At this site, a loop phenylalanine on the target sits against several parts of the binder at once, so most of the design question is what to place around that ring. The target is an imm11 family protein from Flavobacteriales, and the binder is a nanobody. Nothing here is measured: the structures are predicted, and each verdict comes from a model's judgement of the interface, not a lab assay.

Target sequence: MKYYFLKHIINEGDIYIPFEYGDSITLLRDNKDSKLKKIPFVGKKETDYYAVTGHVISNHFKTFLELNTIPNIEFIPITFENKKKEELKAYAIKFTTTEDCIDPEKSDVVILLDTIREINKISFKKDFNMKFFLIKGYDYEIVVDNDMKEAMEKSNLKGISFTVIDENYKF
Starting nanobody: QVQLQESGGGLVQAGGSLRLSCAASGNFFSRLAFGWYRQAPGKEREFVAGIVGILTHYADSVKGRFTISRDNAKNTVYLQMNSLKPEDTAVYYCAARFEAGPQLYWGQGTQVTVSS

The predicted pose of the binder on its target:
Amino acid sequence: MKYYFLKHIINEGDIYIPFEYGDSITLLRDNKDSKLKKIPFVGKKETDYYAVTGHVISNHFKTFLELNTIPNIEFIPITFENKKKEELKAYAIKFTTTEDCIDPEKSDVVILLDTIREINKISFKKDFNMKFFLIKGYDYEIVVDNDMKEAMEKSNLKGISFTVIDENYKF
Amino acid sequence: QVQLQESGGGLVQAGGSLRLSCAASGNFFSRLAFGWYRQAPGKEREFVAGIVGILTHYADSVKGRFTISRDNAKNTVYLQMNSLKPEDTAVYYCAARFEAGPQLYWGQGTQVTVSS
């Protein structure tokens, strides 16, 4: 089974969330009190994967995931607002599970406080099979299988790319 | 653990320039977004500039005068400060976060003093 990290790509002019507001998305996603009810954004061009923090997606991407019946996620509504008071609706993906999916004997990772801090080599457990998930202890990047990657490419989702997870992948 | 160390602060006359550097330890640099903050005596720490991937964002008070940049090969983030004013006097802090996490990592700060 071939797996890929889903990567966030932002080009000049694309909508993104400024650095200083990154923690507000996580607080809203996890039902924690956020002092910001609307998250500031900059840029003008909509894409389908907005935030480097919080896995924030467009309605287009949300609809794609709903049509593909992904069982381990919820969508938390996020309202973005720019300096002109224009609003943009988006969604933070909340994963209800993370997956104990790497083979500890065939992988070489650095773990600190139950979190993967470095990746020198990832091998997946032989019988593991999911399409769209987070690795337990490494919730920084969404993982997709090859079928999901191809489905995403065919759906014309913007602002994403894929990095193959093979024996040469390092973090 | 991500550790950040600022350098390049000092005393400079109004109208002058300084370049601050923030060196990041560890092999996580390419996974981080970065920001610069400052704190003047008796004031709250305030945002100055941030970089997410290739995209930059600035506080209105420094826009057009300051430039944030990063060099992934050197694991270093820079703040080029031009046309400095006495009101830019502060301790400047480098901050970093992972793309998917709320955790901020802070440097120790570097003093910038702009004399009139």
């Amino acid at each position: 089974m071939k797996y890929y990290f889903l990567k966030h790509i932002i080009n000049e002019g694309d909508i993104y969330i400024p650095f200083e507001y990154g923690d507000s998305i996580t607080l809203l996603r996890d039902n924690k009190d956020s002092k910001l009810k609307k998250i500031p954004f900059v840029g003008k061009k909509e894409t389908d994967y907005y935030a480097v923090t919080g896995h924030v997606i467009s309605n287009h991407f949300k609809t794609f995931l709903e049509l593909n019946t992904i069982p381990n996620i919820e969508f938390i509504p996020i309202t973005f607002e720019n300096k002109k008071k224009e609003e943009l609706k988006a969604y933070a993906i909340k994963f209800t599970t993370t997956e104990d999916c790497i083979d500890p004997e065939k992988s070489d990772v650095v773990i600190l406080l139950d979190t993967i801090r470095e990746i020198n080599k990832i091998s997946f457990k032989k019988d593991f099979n999911m399409k769209f998930f987070l690795i337990k202890g490494y919730d920084y990047e969404i993982v997709v299988d090859n079928d999901m990657k191809e489905a995403m490419e065919k759906s014309n989702l913007k602002g994403i790319s894929f990095t193959v997870i093979d024996e040469n992948y390092k973090f | 653990q991500v550790q950040l160390q600022e350098s390049g602060g000092g005393l400079v006359q109004a109208g002058g320039s300084l370049r601050l550097s923030c060196a990041a330890s560890g092999n996580f640099f390419s996974r981080l977004a970065f920001g610069w903050y400052r704190q003047a005596p008796g004031k709250e720490r305030e945002f100055v500039a941030g970089i997410v991937g290739i995209l930059t964002h600035y506080a209105d008070s420094v826009k057009g005068r300051f430039t944030i940049s990063r060099d992934n090969a050197k694991n270093t983030v820079y703040l080029q400060m031009n046309s400095l004013k006495p009101e830019d006097t502060a301790v400047y802090y480098c901050a970093a976060r992972f793309e998917a996490g709320p955790q901020l990592y802070w440097g120790q700060g570097t003093q910038v003093t702009v004399s009139s």

Numbering is sequential along each chain. That ring is the target's Phe19. In the starting design it is packed by the binder's Ala33, Tyr37, Val52, Ala95, Arg97 and Leu104. Elsewhere, the binder's Arg31 forms a salt bridge with the target's Glu141, and its Phe28 lies on the target's Arg117, Glu118 and Phe171. Each step below starts from the current lead, the best design so far.

The first step is Ala33Phe + Gly35Val, both in CDR1. Ala33 packs on the target's Phe19, and Gly35 only grazes it. The pair is a far poorer predicted binder, so the starting design remains the current lead. The model offers no trustworthy placement, hence no new contacts to read. Added bulk beside Phe19 is a likely reason.

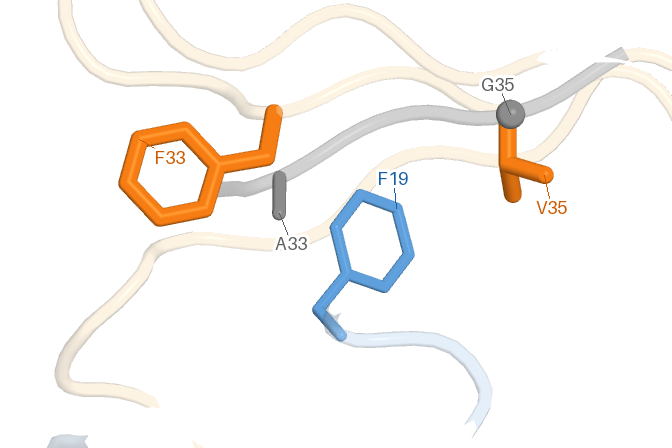
Ala33Phe + Gly35Val beside the target's Phe19, with the old side chains gray, the new ones orange and the target's residues blue. Throughout, dashed lines are the polar contacts of just the one model drawn; the text counts only contacts that most of the models share.

Next comes Ala33Pro + Leu55Phe + Pro102Phe. Ala33 touches the target's Phe19, Leu55 in CDR2 packs on its Ile10 and Tyr16, and Pro102 in CDR3 rests on its Thr26. Predicted affinity falls steeply, and the lead stays. Again the binder has no reliable pose, so the contacts can't say which substitution is to blame.

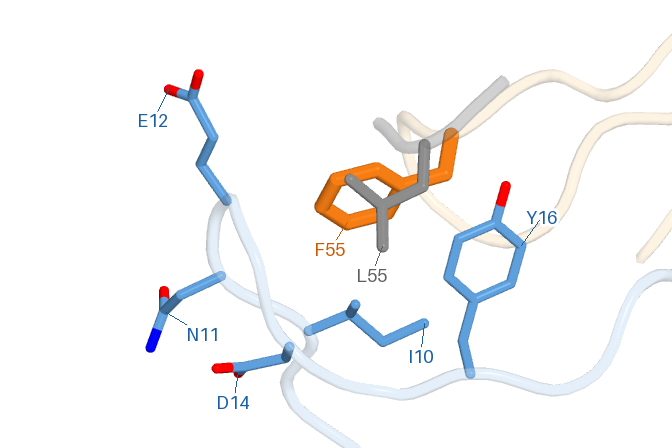
Leu55Phe near the target's Ile10, Asn11, Glu12, Asp14 and Tyr16.

The following step is Phe28Asn + Gly35Thr + Pro102Tyr. Phe28, in CDR1, covers the target's Arg117, Glu118 and Phe171; Gly35 and Pro102 are as described above. The calculation strongly disfavors the trio, and the lead is unchanged. No dependable interface is predicted. Replacing an aromatic ring with a small polar side chain at 28 may contribute, but the other two changes could matter as much.

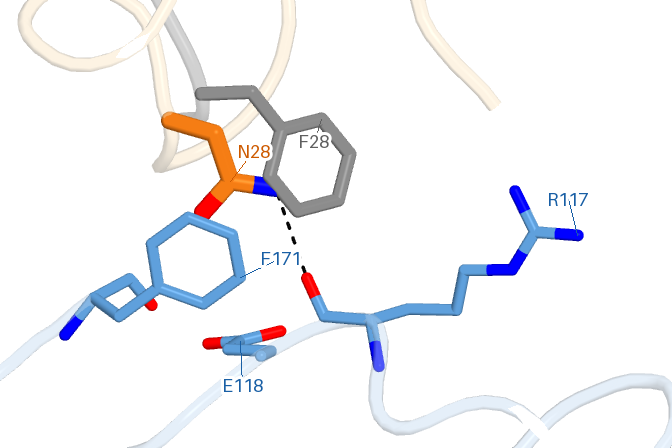
Phe28Asn near the target's Arg117, Glu118 and Phe171.

Now two CDR3 positions: Ala100Ser + Leu104Phe. Ala100 packs on the target's Tyr140, and Leu104 on its Phe19. This pair ranks better and becomes the current lead. Ser100 keeps Tyr140, adds His55, and its side chain hydrogen-bonds to the backbone of Tyr140; there is also a backbone-to-backbone bond with the target's Gly54. Phe104 stays on Phe19 and reaches Asp23. The larger aromatic surface and the new hydroxyl both plausibly help, though the step doesn't separate them.

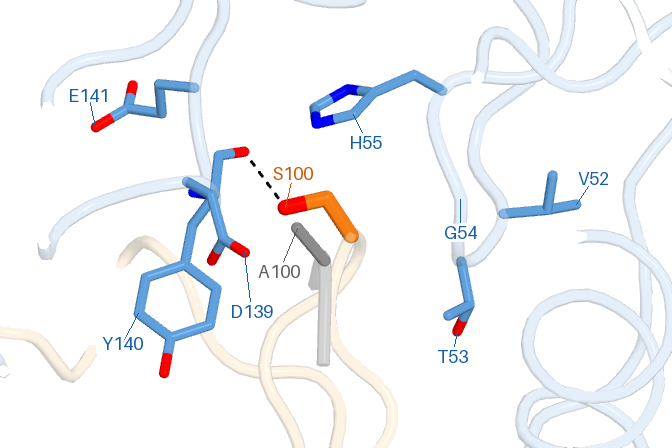
Ala100Ser near the target's Val52, Thr53, Gly54, His55, Asp139, Tyr140 and Glu141.

Arg31Asn + His57Arg comes next. In the lead, Arg31 (CDR1) has its salt bridge with the target's Glu141, hydrogen bonds to Tyr138 and Tyr169, and packing on Phe171, despite sitting near the like-charged Lys7. His57 (CDR2) packs on the target's Pro18 and hydrogen-bonds to Glu20. The result is a much poorer predicted binder, and the lead holds. There is no confident placement to inspect. Asparagine cannot replace the salt bridge, which is one likely cost.

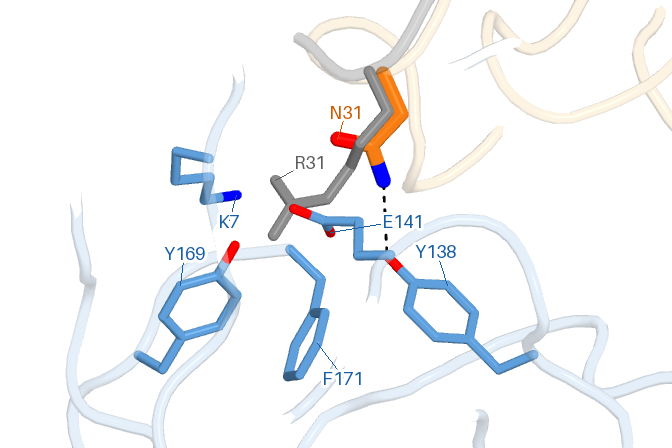
Arg31Asn near the target's Lys7, Tyr138, Glu141, Tyr169 and Phe171.

Then Ile54Tyr + Ser100Leu. Ile54, in CDR2, packs on the target's Asn11; Ser100 makes the hydrogen bonds just described. Predicted affinity drops by a large margin, so the lead stays put. Tyr54 finds no lasting contact, while Leu100 packs on the target's Val52, Tyr140 and Glu141 but loses the hydrogen bonds. Trading polarity for grease at 100 probably hurts.

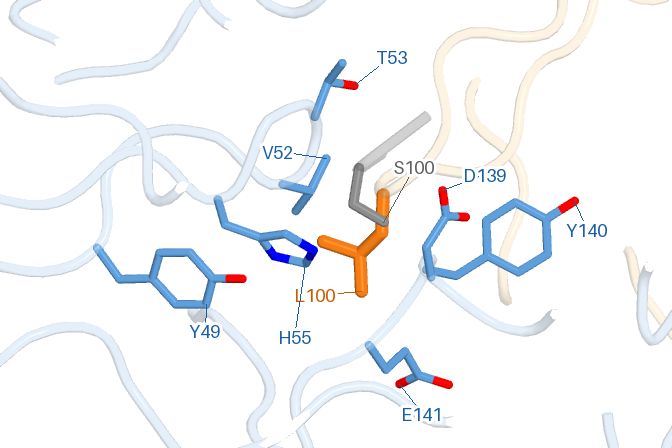
Ser100Leu near the target's Tyr49, Val52, Thr53, His55, Asp139, Tyr140 and Glu141.

The next step is Ile54Leu + Phe98His. Ile54 still packs on the target's Asn11, and Phe98, in CDR3, on its Tyr140. The calculation disfavors this pair, plainly rather than drastically, and the lead is kept. Leu54 loses its contact, whereas His98 remains on Tyr140. Several neighboring contacts shift too, and they don't clearly explain the result.

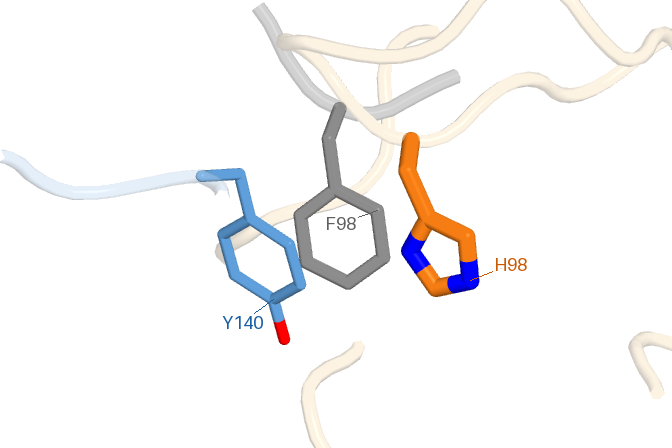
Phe98His near the target's Tyr140.

Phe28Arg + Thr56Arg follows. Phe28 now packs on the target's Arg117, Glu118, Tyr138 and Phe171, and the backbone of Thr56 (CDR2) hydrogen-bonds to its Tyr16. The double arginine ranks far worse, and the lead survives. Arg28 keeps only Tyr138, and Arg56 merely brushes Tyr16. Putting a positive charge near the target's Arg117 in place of a ring is a likely problem.

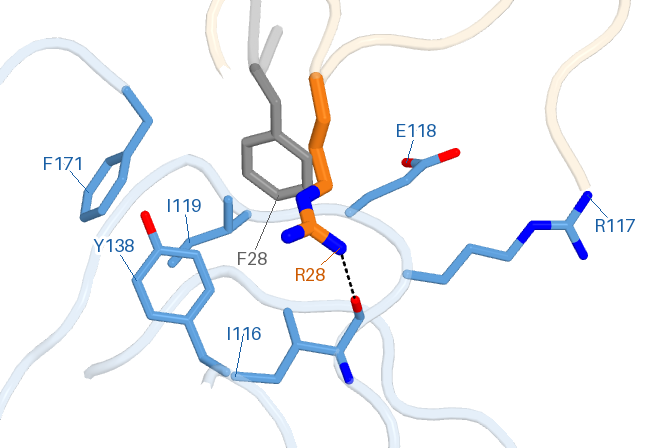
Phe28Arg near the target's Ile116, Arg117, Glu118, Ile119, Tyr138 and Phe171.

His57Phe + Pro102Ser is next. His57 packs on the target's Pro18 and hydrogen-bonds to Glu20; Pro102 packs on Thr26. Predicted affinity falls sharply, leaving the lead in place. The model can't settle on a pose. Phenylalanine has no side-chain hydrogen bond to offer Glu20, which may be part of the cost.

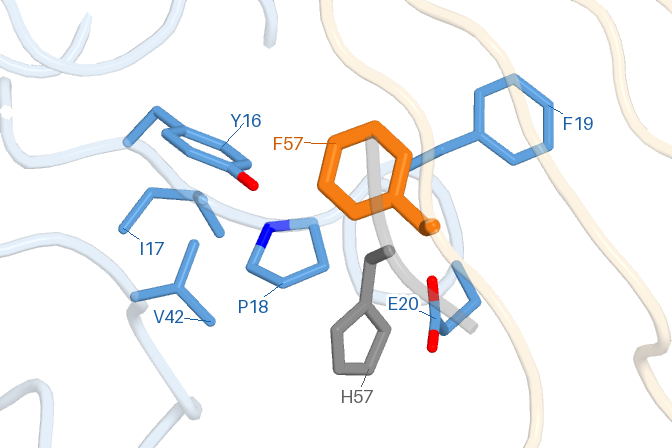
His57Phe near the target's Tyr16, Ile17, Pro18, Phe19, Glu20 and Val42.

Another step at the Phe19 contact is Ala33Met + Gly50Trp. Ala33 packs on that target ring, and Gly50, in CDR2, lies at its edge. This is a far poorer predicted binder, and the lead does not change. No credible interface comes back. Both replacements are much larger, so crowding is the natural suspect.

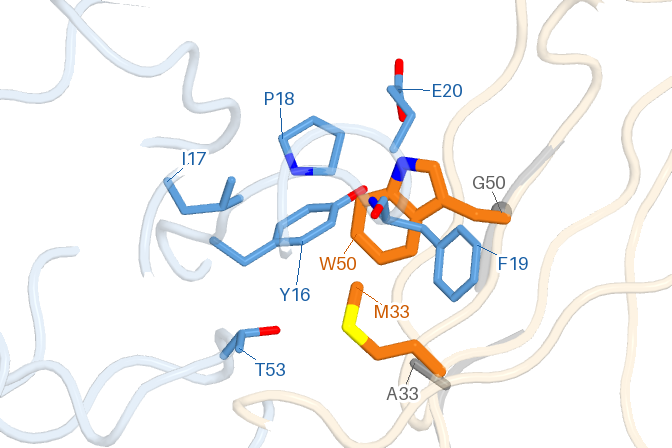
Gly50Trp + Ala33Met, laid onto the earlier design's pose, near the target's Tyr16, Ile17, Pro18, Phe19, Glu20 and Thr53.

Phe34His + Gly50Glu is tried in the same area. Phe34 (CDR1) and Gly50 each make only marginal contact with the target's Phe19. The calculation disfavors the pair heavily, and the lead carries on. Once more the pose is unreliable. A bulky, charged glutamate beside an aromatic ring is a plausible culprit, though Phe34His isn't ruled out.

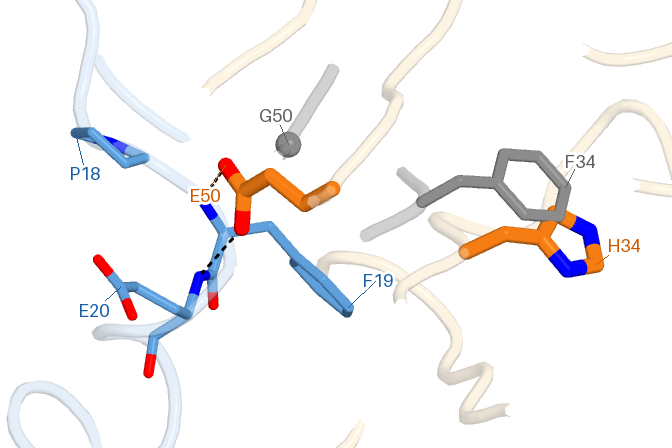
Gly50Glu + Phe34His near the target's Pro18, Phe19 and Glu20.

Back in CDR3, the substitutions are Phe98Pro + Pro102Ser. Phe98 packs on the target's Tyr140, and Pro102 on its Thr26. The pair is a better predicted binder and takes over as the current lead. Pro98 still packs on Tyr140, while Ser102 hydrogen-bonds to the target's Asp139 through both backbone and side chain. That polar match with an acidic residue likely helps.

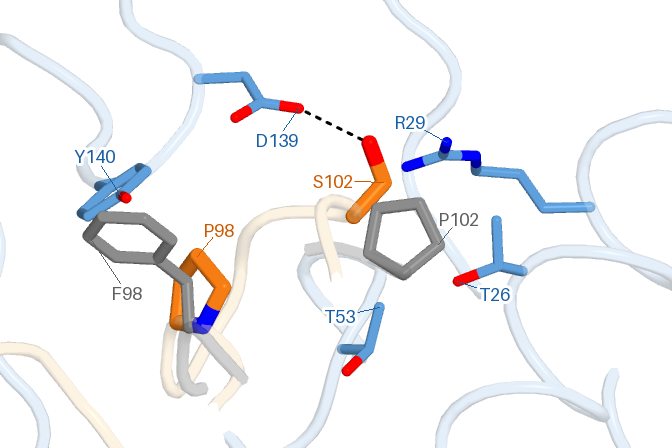
Pro102Ser + Phe98Pro near the target's Thr26, Arg29, Thr53, Asp139 and Tyr140.

Leu55Trp + Ser100Asn builds on it. Leu55 packs on the target's Ile10 and Tyr16; Ser100 now hydrogen-bonds to His8, packs on His55, and pairs by backbone with Gly54 and His55. Predicted affinity rises, so both changes are carried forward. Trp55 covers the same two residues. Asn100 keeps the earlier contacts, adds packing on Tyr49, and its side chain hydrogen-bonds to the backbone of Tyr50. Its longer polar side chain may account for the extra reach.

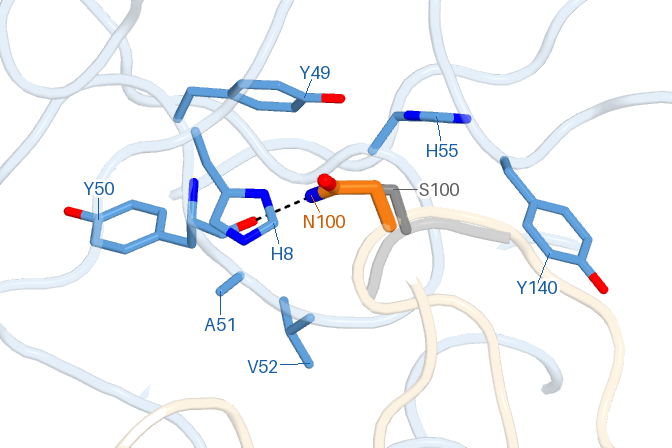
Ser100Asn near the target's His8, Tyr49, Tyr50, Ala51, Val52, His55 and Tyr140.

Three CDR3 changes come together in Glu99Ala + Asn100Ser + Phe104Tyr. Glu99 touches and hydrogen-bonds to the target's His8 and pairs by backbone with Val52; Asn100 has the contacts just listed; Phe104 packs on Phe19 and Asp23. The trio ranks better and becomes the current lead. Ala99 now packs on the target's Asp139 and Tyr140 and pairs by backbone with Gly54. Ser100 hydrogen-bonds to Asp139 through side chain and backbone, with another backbone bond to Arg29. Tyr104 keeps Phe19 and Asp23, adds Gly22, and its side chain bonds to the backbones of Phe19 and Gly22. A ring that also carries a hydroxyl seems well suited here.

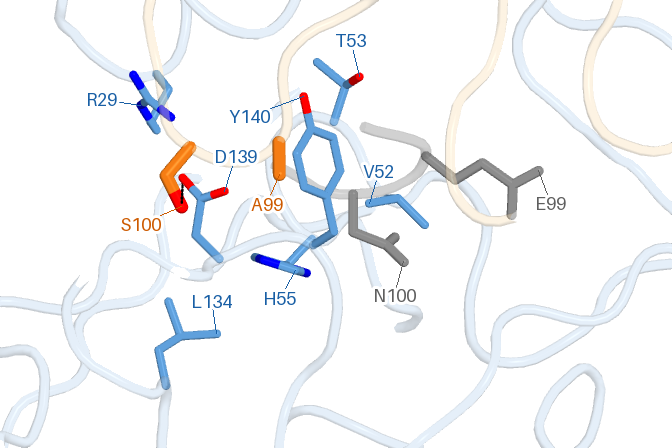
Asn100Ser + Glu99Ala, with the old binder laid onto the new pose, near the target's Arg29, Val52, Thr53, His55, Leu134, Asp139 and Tyr140.

From there, the step is Phe28Tyr + Pro98Ser + Ser100Asp. Phe28 packs broadly on the target's Ile116, Arg117, Glu118, Ile119, Tyr138 and Phe171; the backbone of Pro98 hydrogen-bonds to Thr53; Ser100 is bonded to Asp139. The trio is far worse by prediction, and the lead remains. No firm pose emerges. Asp100 would set a negative charge against the target's Asp139, a likely but unisolated cause.

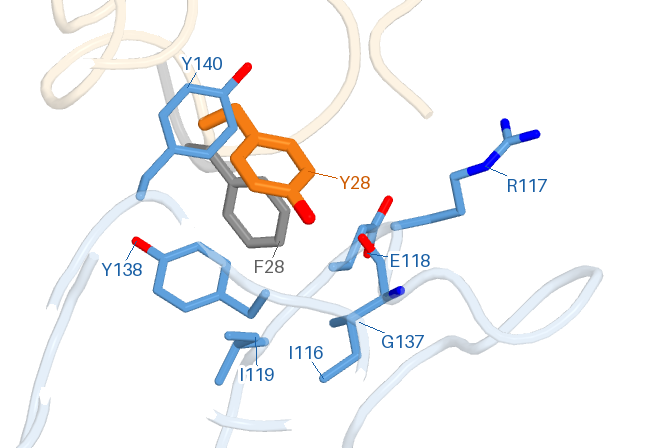
Phe28Tyr, laid onto the earlier design's pose, near the target's Ile116, Arg117, Glu118, Ile119, Gly137, Tyr138 and Tyr140.

Ser100Ala + Tyr104Leu tests two of the same CDR3 positions. Ser100 hydrogen-bonds to the target's Asp139 and Arg29, and Tyr104 to the backbones of Phe19 and Gly22. Predicted affinity falls a long way, and the lead stands. Ala100 retains a backbone bond with Asp139 and packs on His55; Leu104 packs on Phe19 alone. Arg97 gains a salt bridge with the target's Asp23 but gives up hydrogen bonds to Ile17, Pro18 and Thr53. Losing both side-chain hydroxyls fits the drop.

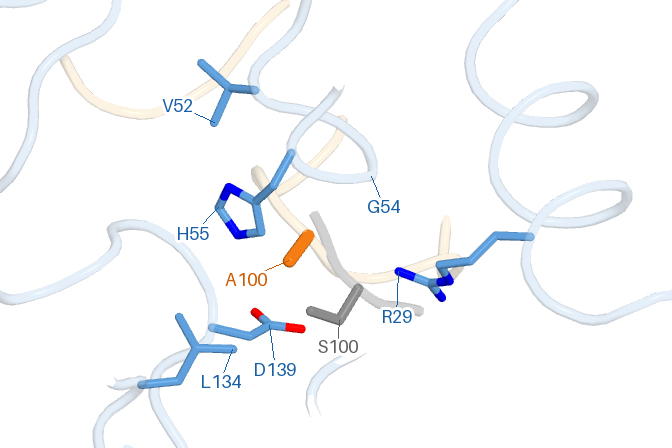
Ser100Ala near the target's Arg29, Val52, Gly54, His55, Leu134 and Asp139.

Asn27Thr + Phe34Lys + Gly101Asp spans CDR1 and CDR3. Asn27 packs on the target's Glu118 and Phe171 and hydrogen-bonds to Asn120 and the backbone of Ile119. Phe34 grazes Phe19, and Gly101 sits at the margin of Thr26, Arg29 and Asp139. The calculation strongly disfavors this set, so the lead is retained. It has no dependable pose. Either new charge could be at fault: Lys34 near an aromatic ring, or Asp101 near the target's Asp139.

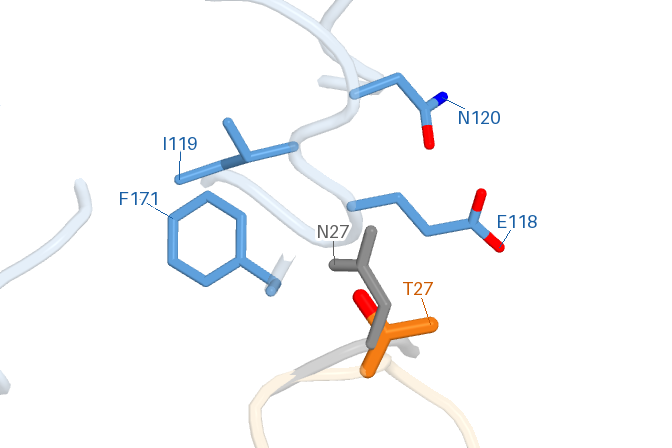
Asn27Thr, laid onto the earlier design's pose, near the target's Glu118, Ile119, Asn120 and Phe171.

The overall best is therefore the design from the Glu99Ala + Asn100Ser + Phe104Tyr step. It ranks far better than the starting design, with a confidently predicted interface, and differs from it by Leu55Trp, Phe98Pro, Glu99Ala, Ala100Ser, Pro102Ser and Leu104Tyr.

Best design: QVQLQESGGGLVQAGGSLRLSCAASGNFFSRLAFGWYRQAPGKEREFVAGIVGIWTHYADSVKGRFTISRDNAKNTVYLQMNSLKPEDTAVYYCAARPASGSQYYWGQGTQVTVSS

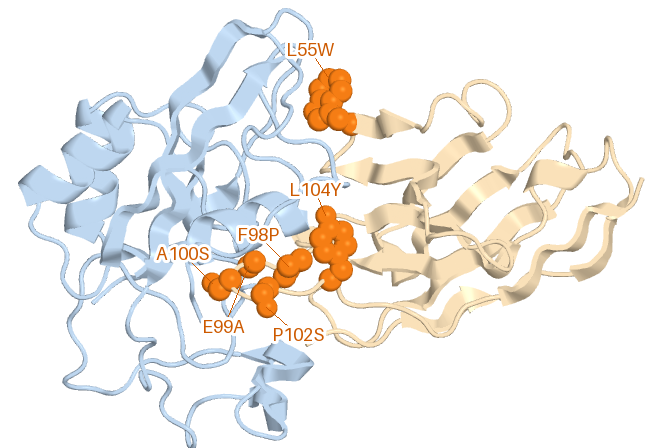
The whole final complex, with the target pale blue, the binder pale orange, and the side chains that differ from the start as orange spheres.

So what does this target want? The predictions favor a large aromatic at 104, ideally tyrosine, which covers the target's Phe19 and hydrogen-bonds beside it. They favor a small polar residue at 100: serine and asparagine both appear in improved designs, while leucine, aspartate and alanine appear only in losing combinations. Serine at 102 suits Asp139 in the best design, though it also featured in one losing pair. Tryptophan at 55 sits well on Ile10 and Tyr16.

In CDR1, keep Phe28 on its patch around Arg117 and Phe171, since asparagine, arginine and even tyrosine all came with large predicted losses. Keep Arg31 for Glu141, and His57 in CDR2 for Pro18 and Glu20. Leave 33, 35 and 50 small, because every larger residue tried there was in a losing step. Avoid adding negative charge near Asp139. Most of these changes were made in combination, so treat the cautions as strong hints rather than isolated effects.